Tuning a nanobody against the oxoglutarate dehydrogenase inhibitor

The starting design is a 113-residue nanobody that sits across strands and neighbouring loops of its target, the oxoglutarate dehydrogenase inhibitor from Actinomycetes. All structures and binding effects here are computed predictions, not experimental findings.

Target sequence: MSDNTGAPDVQVETTSVFRADLLKEMESGAGAATASGSDVTPPAGAGMLVVKRGPNAGARFLLDRPTTTAGRHPESDIFLDDVTVSRRHAEFRRQDGSFEVVDVGSLNGTYVNREPRNSEVLSSGDEVQIGKFRLVFIEGPRA

Starting design: DVQLQASGGGSVQAGGSLRLSCVASQNISDFYLLGWYRQVPGSQRERVALILGGLTSYAGSVEGRFTISRDNAKNSIYLQMNNLKPEDSAVYYCRAEDDDYYWGQGTQVTVSS

The predicted pose of the binder on its target:
Amino acid sequence: MSDNTGAPDVQVETTSVFRADLLKEMESGAGAATASGSDVTPPAGAGMLVVKRGPNAGARFLLDRPTTTAGRHPESDIFLDDVTVSRRHAEFRRQDGSFEVVDVGSLNGTYVNREPRNSEVLSSGDEVQIGKFRLVFIEGPRA
Amino acid sequence: DVQLQASGGGSVQAGGSLRLSCVASQNISDFYLLGWYRQVPGSQRERVALILGGLTSYAGSVEGRFTISRDNAKNSIYLQMNNLKPEDSAVYYCRAEDDDYYWGQGTQVTVSS
């Protein structure tokens, strides 16, 4: 049970592969944190999701592939382990510098800013709800 | 209730710089989302810059020129605006969000050519 802030630990063996990769991407693409804190810009050309509420609040997921899957299936890229989430629930798709969430046949639906959507192009600050997980999208600079 | 007090606006020539400040009445570490928005008369408020879960993001029109930051010890959120352009003229509002959201009263920025 790693901490849910996304910060790396000394000896981390969690199921989350994105921590080491995320840190490298943030350093190479976003530069150092500001003098007043540890806030960082996501890597250029990538997006991120941050769990606002629900299990694993504070967890971060990098959206740097053409398709990133989300669901309760253990092989999902974003593994959301709760009965309110369909095994294959949604996909986050990156195309031409923009990001889209697409519901792929979920039982409970996918919501963007509290509205049910089959698909939606995301802007930074948009909230995506998948089951009881509320995820907020934030976009890095353009590549 | 949470209060946000924005300041630092003013008049400046194109190419100049301004730094906006927003002081919150409670610890800003309690807020999930901190941001700056702007509004020109007759338009909706548009997002300028966000800090969300420790991550920053910018509108394309200000990328590379504006920097959002915060100082948790002073309960303050900042927007450093460099290389200002006339189209940056607007009322700038700070915003904070956790379960609810709160707006500052706004501070006017006027950039003349």

Numbering runs sequentially along each chain. The binder's CDR2 supplies much of the interface, pairing backbone to backbone with target Val40 and resting against target Met48, Val50, Val136 and Ile138. In CDR1, Tyr32 lies against target Lys52 and Val136, while Asp98 and Asp99 of CDR3 meet target Lys52 and Arg53.

Is the Leu52Tyr mutant better than the start, worse or tied? It is a predicted tie. In CDR2, the ring keeps leucine's contacts with target Val50 and Val136 and adds Ile138. However, binder Tyr32 loses target Val136 and binder Ser57 loses target Ile138, so the changes may cancel. The start remains the running best.

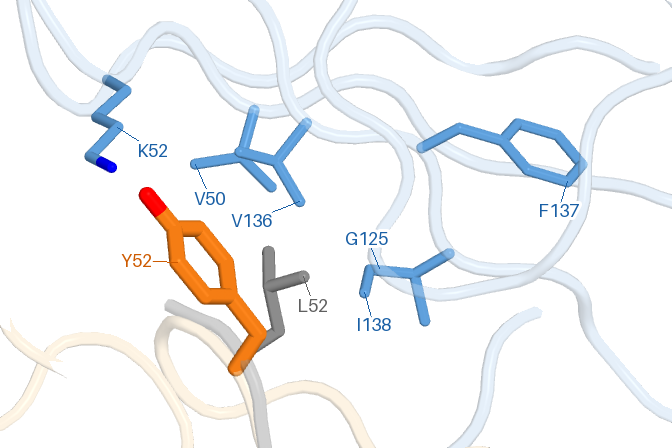
Leu52Tyr near target Val50, Val136 and Ile138, with the old side chain gray, the new one orange and target residues blue. The close-ups each come from a single predicted structure, whose polar contacts are dashed; the description keeps to bonds found in a majority of the models.

How does Glu97Tyr stack up against the running best? It falls far behind in predicted binding. This CDR3 glutamate only grazes target Lys52, yet with tyrosine the binder cannot be placed reliably. So slight a contact does not explain the loss.

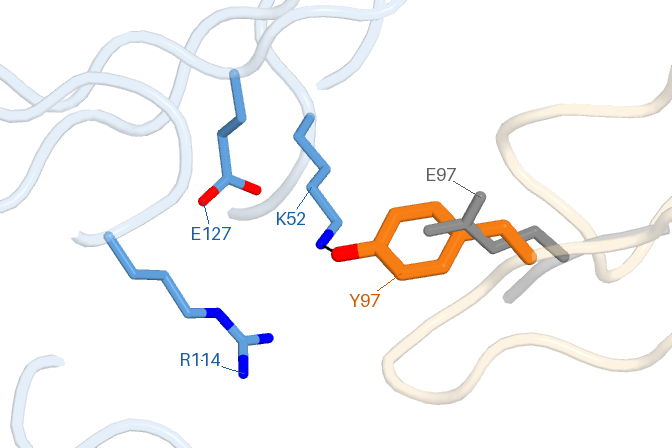
Glu97Tyr with target Lys52, Arg114 and Glu127.

What's the verdict on Leu55Ile? Unfavorable, with much weaker binding expected. The CDR2 leucine nestles against target Met48, Arg60 and Ile138, whereas the mutant has no dependable bound arrangement. The side chains are the same size, so the position of the branch probably matters.

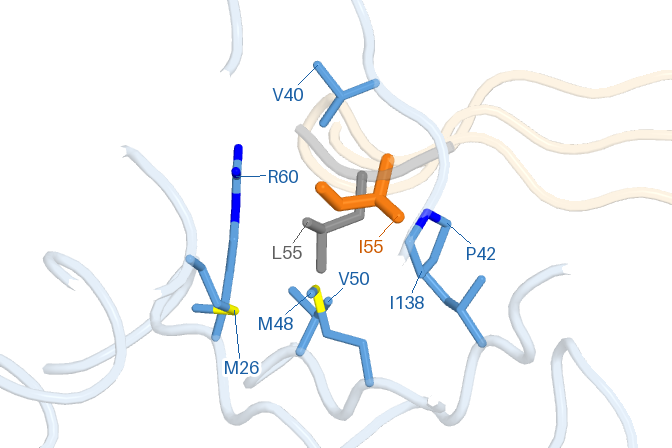
Leu55Ile among target Met48, Arg60 and Ile138.

Does Leu52Val leave binding unchanged? No, predicted binding goes up. The shorter side chain keeps target Val136 and trades Val50 for Ile138, suggesting a better fit on this hydrophobic patch. This mutant becomes the running best.

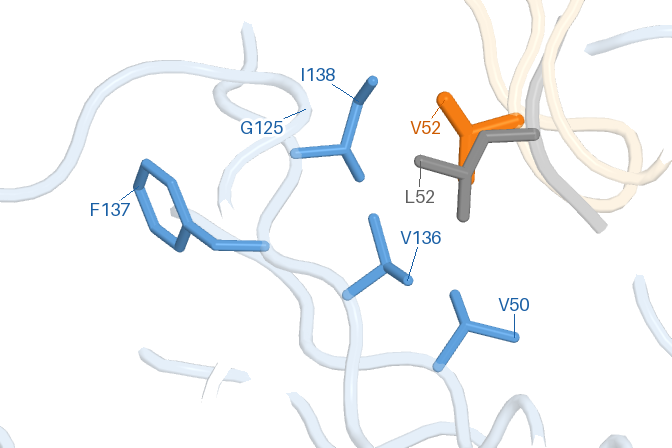
Leu52Val beside target Val50, Val136 and Ile138.

Which describes Gly53Asn: better, worse or tied? Tied, by prediction. Asparagine preserves this CDR2 position's backbone hydrogen bond to target Arg60 and reaches target Val50. Binder Tyr32 loses its own contact with that valine, perhaps offsetting the gain, and glycine stays.

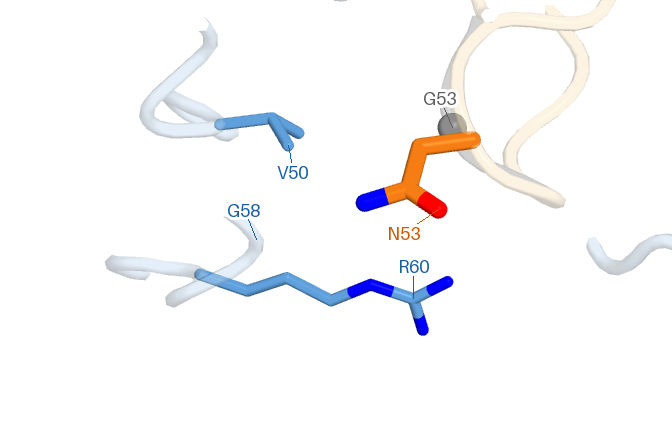
Gly53Asn with target Val50, Gly58 and Arg60.

Where does Gly54Tyr stand against the running best? Far behind in modelled binding. This CDR2 position's backbone pairing with target Val40 survives, and the ring leans on target Arg60. But binder Gly53 loses its hydrogen bond to that arginine, suggesting that the bulk disturbs a close fit.

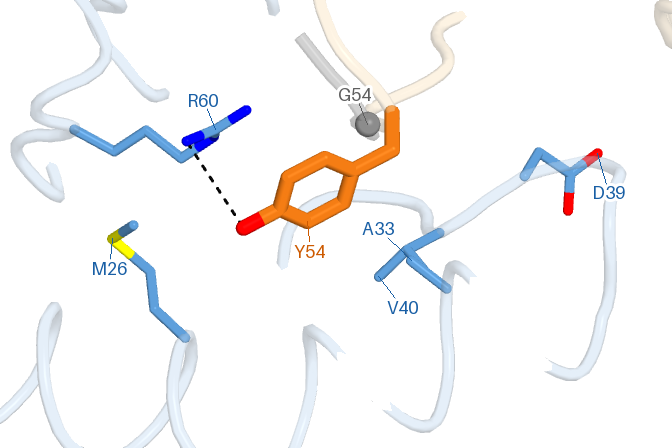
Gly54Tyr near target Asp39, Val40 and Arg60.

What's the binding verdict on Asp98Tyr? Indifferent, with no real change predicted. Tyrosine retains the backbone hydrogen bond from CDR3 to target Lys52, and also lies against that lysine and bonds to its backbone. The extra contacts bring no evident benefit, so aspartate stays.

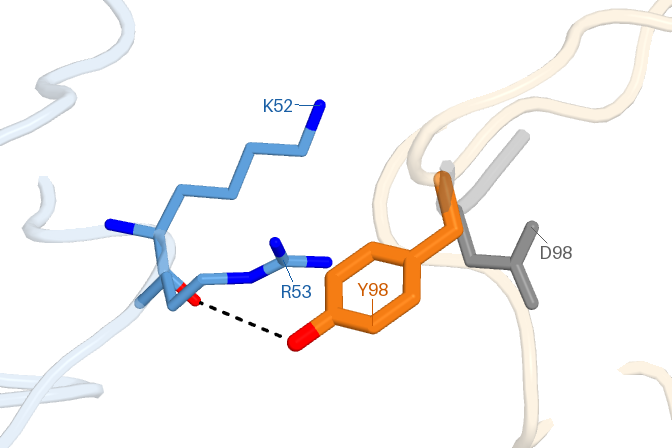
Asp98Tyr beside target Lys52 and Arg53.

Is binding the same after Val52Phe? No, it is predicted to drop sharply. The ring adds target Val50 and Lys52 to valine's contacts, but binder Tyr32 gives up target Val50 and Val136, and binder Ser57 comes off target Ile138. Crowding is plausible, though tyrosine's earlier tie with leucine suggests size is not the whole explanation.

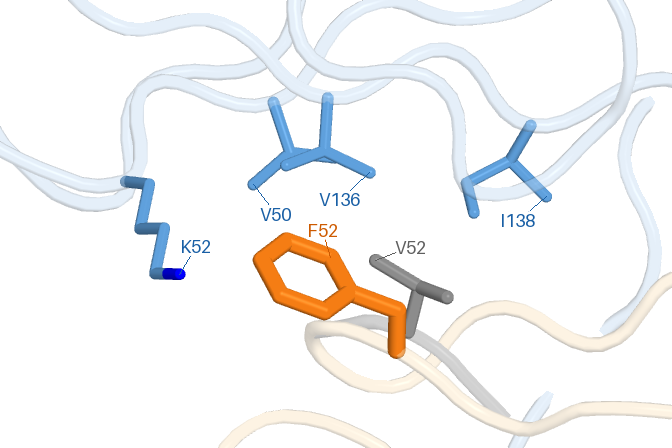
Val52Phe among target Val50, Lys52, Val136 and Ile138.

Does Gly54Met come out better, worse or tied? Far worse in the prediction. Methionine touches target Met26, but the binder shifts, losing both this position's backbone pairing with target Val40 and the bond from its Gly53 to target Arg60. The new contact apparently cannot compensate.

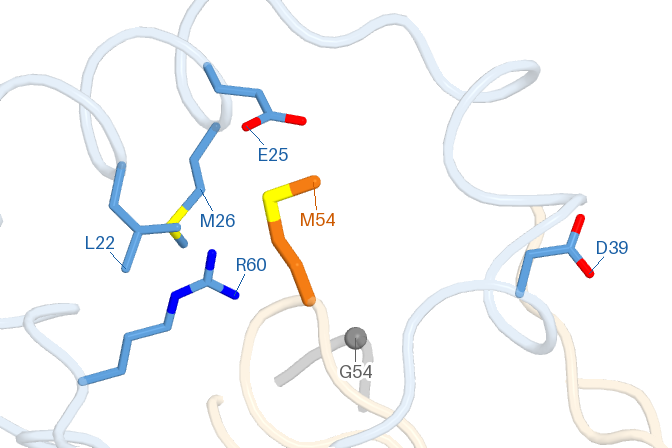
Gly54Met with target Met26, Asp39 and Arg60.

How does Tyr32Phe compare with the running best? It moves ahead on predicted binding. Removing the hydroxyl costs a hydrogen bond to the backbone of target Val51, but the CDR1 ring still covers target Val50, Lys52 and Val136. Binder Asp98 picks up a salt bridge to target Arg53, which may contribute to the gain. The edit joins Leu52Val in the running best.

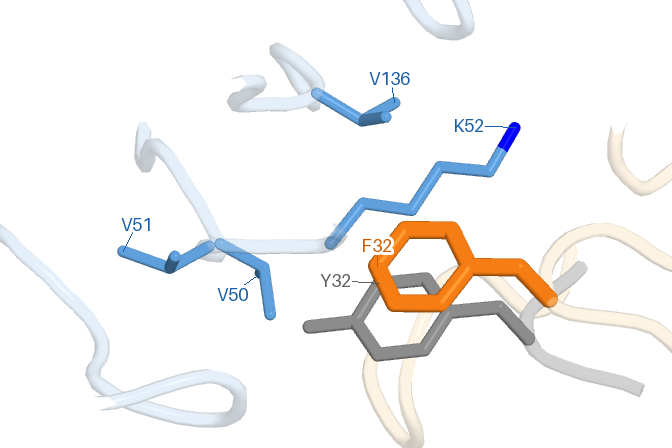
Tyr32Phe beside target Val50, Val51, Lys52 and Val136.

What's the verdict on Phe32Lys? Unfavorable, with much weaker computed binding. Lysine loses the ring's hold on target Val50 and Val136 and touches only the like-charged target Lys52. Binder Asp99 also loses a salt bridge to target Arg134. Despite contacts gained elsewhere, a flexible, positive side chain appears ill suited here.

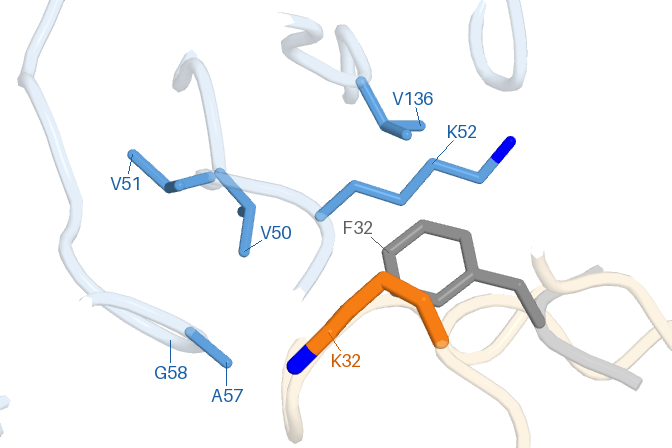
Phe32Lys near target Val50, Lys52 and Val136.

Does Gly54Lys leave binding where it is? No, predicted binding falls steeply. The pairing with target Val40 holds, but as with tyrosine and methionine, the bond from binder Gly53 to target Arg60 disappears. That arrangement seems to depend on glycine at 54.

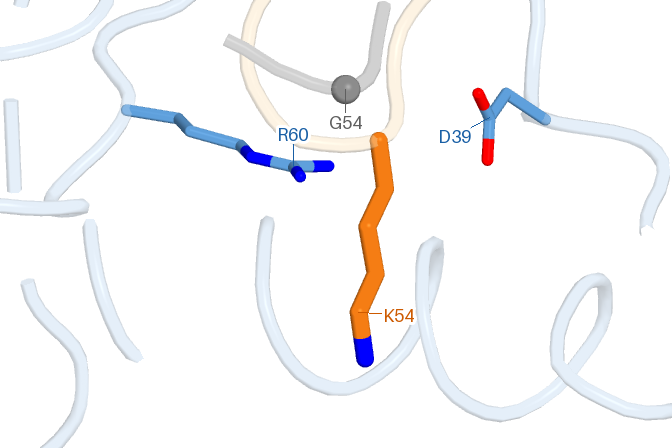
Gly54Lys with target Asp39 and Arg60.

Is Thr56Val a gain, a loss or a tie? A predicted tie. Valine cannot make this CDR2 threonine's hydrogen bond to target Thr41, but it keeps the backbone pairing with target Val40. New packing against that residue may make up the difference, and threonine stays.

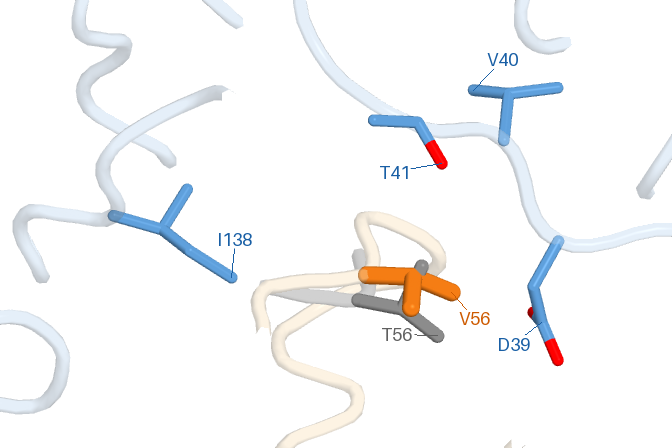
Thr56Val beside target Asp39, Val40 and Thr41.

How does Ile51His fare against the running best? It trails in predicted binding. Like isoleucine, histidine at this CDR2 position rests on target Asp39, and it adds a hydrogen bond there. However, the binder's framework Arg70 loses its salt bridge to the same aspartate, probably a poor exchange.

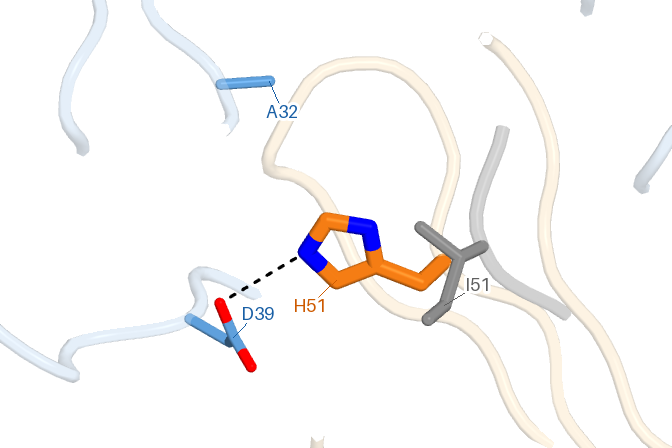
Ile51His with target Ala32 and Asp39.

What's the binding verdict on Phe32Trp? Unfavorable, with far weaker binding predicted. Tryptophan keeps target Lys52 but loses Val50 and Val136, and binder Asp98 loses its bridge to target Arg53. The larger ring probably cannot settle where phenylalanine does.

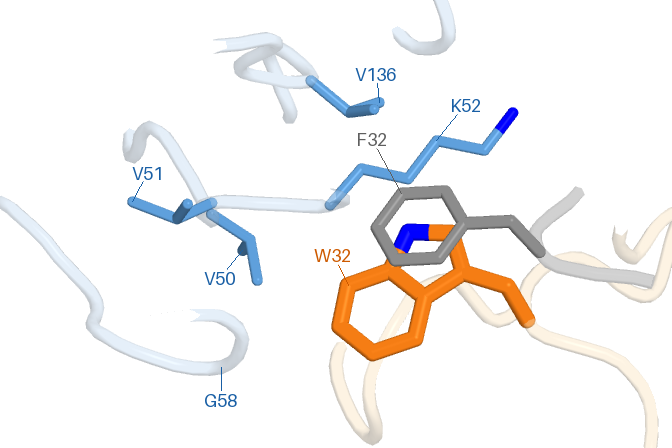
Phe32Trp beside target Val50, Lys52 and Val136.

Does Tyr58Glu leave binding unchanged? No, modelled binding rises. The CDR2 tyrosine only brushes target Thr41, and glutamate makes no lasting target contact. The binder's framework Arg47 gains a hydrogen bond to the backbone of target Ser124, but direct contacts leave the improvement unexplained. The edit is kept.

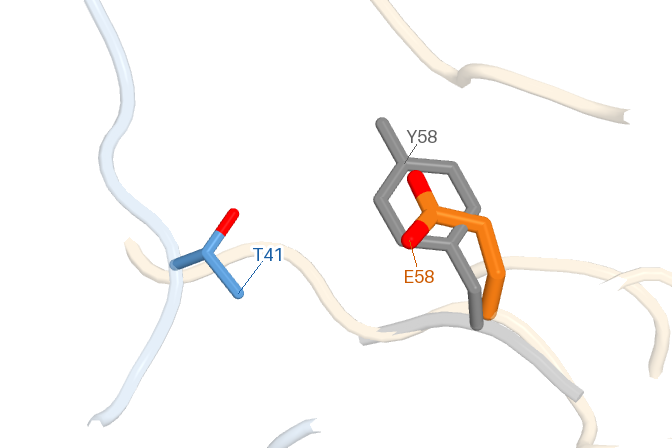
Tyr58Glu near target Thr41.

The best design overall carries Tyr32Phe, Leu52Val and Tyr58Glu. It is predicted to bind far better than the start, with a confidently modelled interface.

Final design: DVQLQASGGGSVQAGGSLRLSCVASQNISDFFLLGWYRQVPGSQRERVALIVGGLTSEAGSVEGRFTISRDNAKNSIYLQMNNLKPEDSAVYYCRAEDDDYYWGQGTQVTVSS

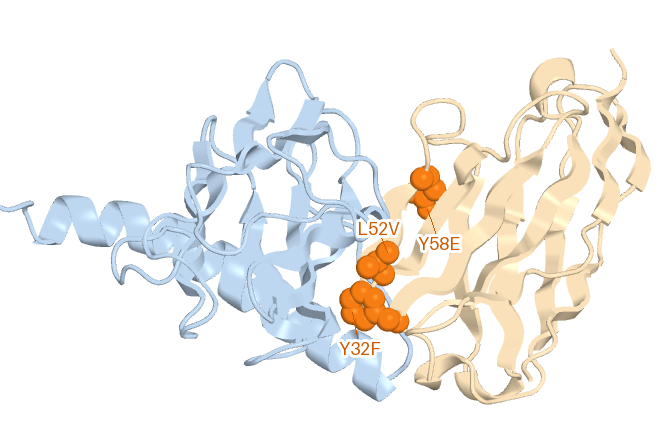
The whole final complex, with the target pale blue, the binder pale orange and the edited side chains as orange spheres.

What does this target want from a binder? The predictions favor closely fitted hydrophobic side chains over target Met48, Val50, Val136 and Ile138: phenylalanine at binder position 32, valine at 52 and leucine at 55. They favor glycine at 54, where CDR2 pairs with the target's backbone, and, for unclear reasons, glutamate over tyrosine at 58 and 97. Around this core, binder Asp98 and Asp99 meet target arginines, and binder Arg70 meets target Asp39.

The predictions disfavor lysine or tryptophan at binder position 32, histidine at 51, phenylalanine at 52, bulky residues at 54 and isoleucine at 55. An added contact tends not to help when a neighbouring residue loses its own.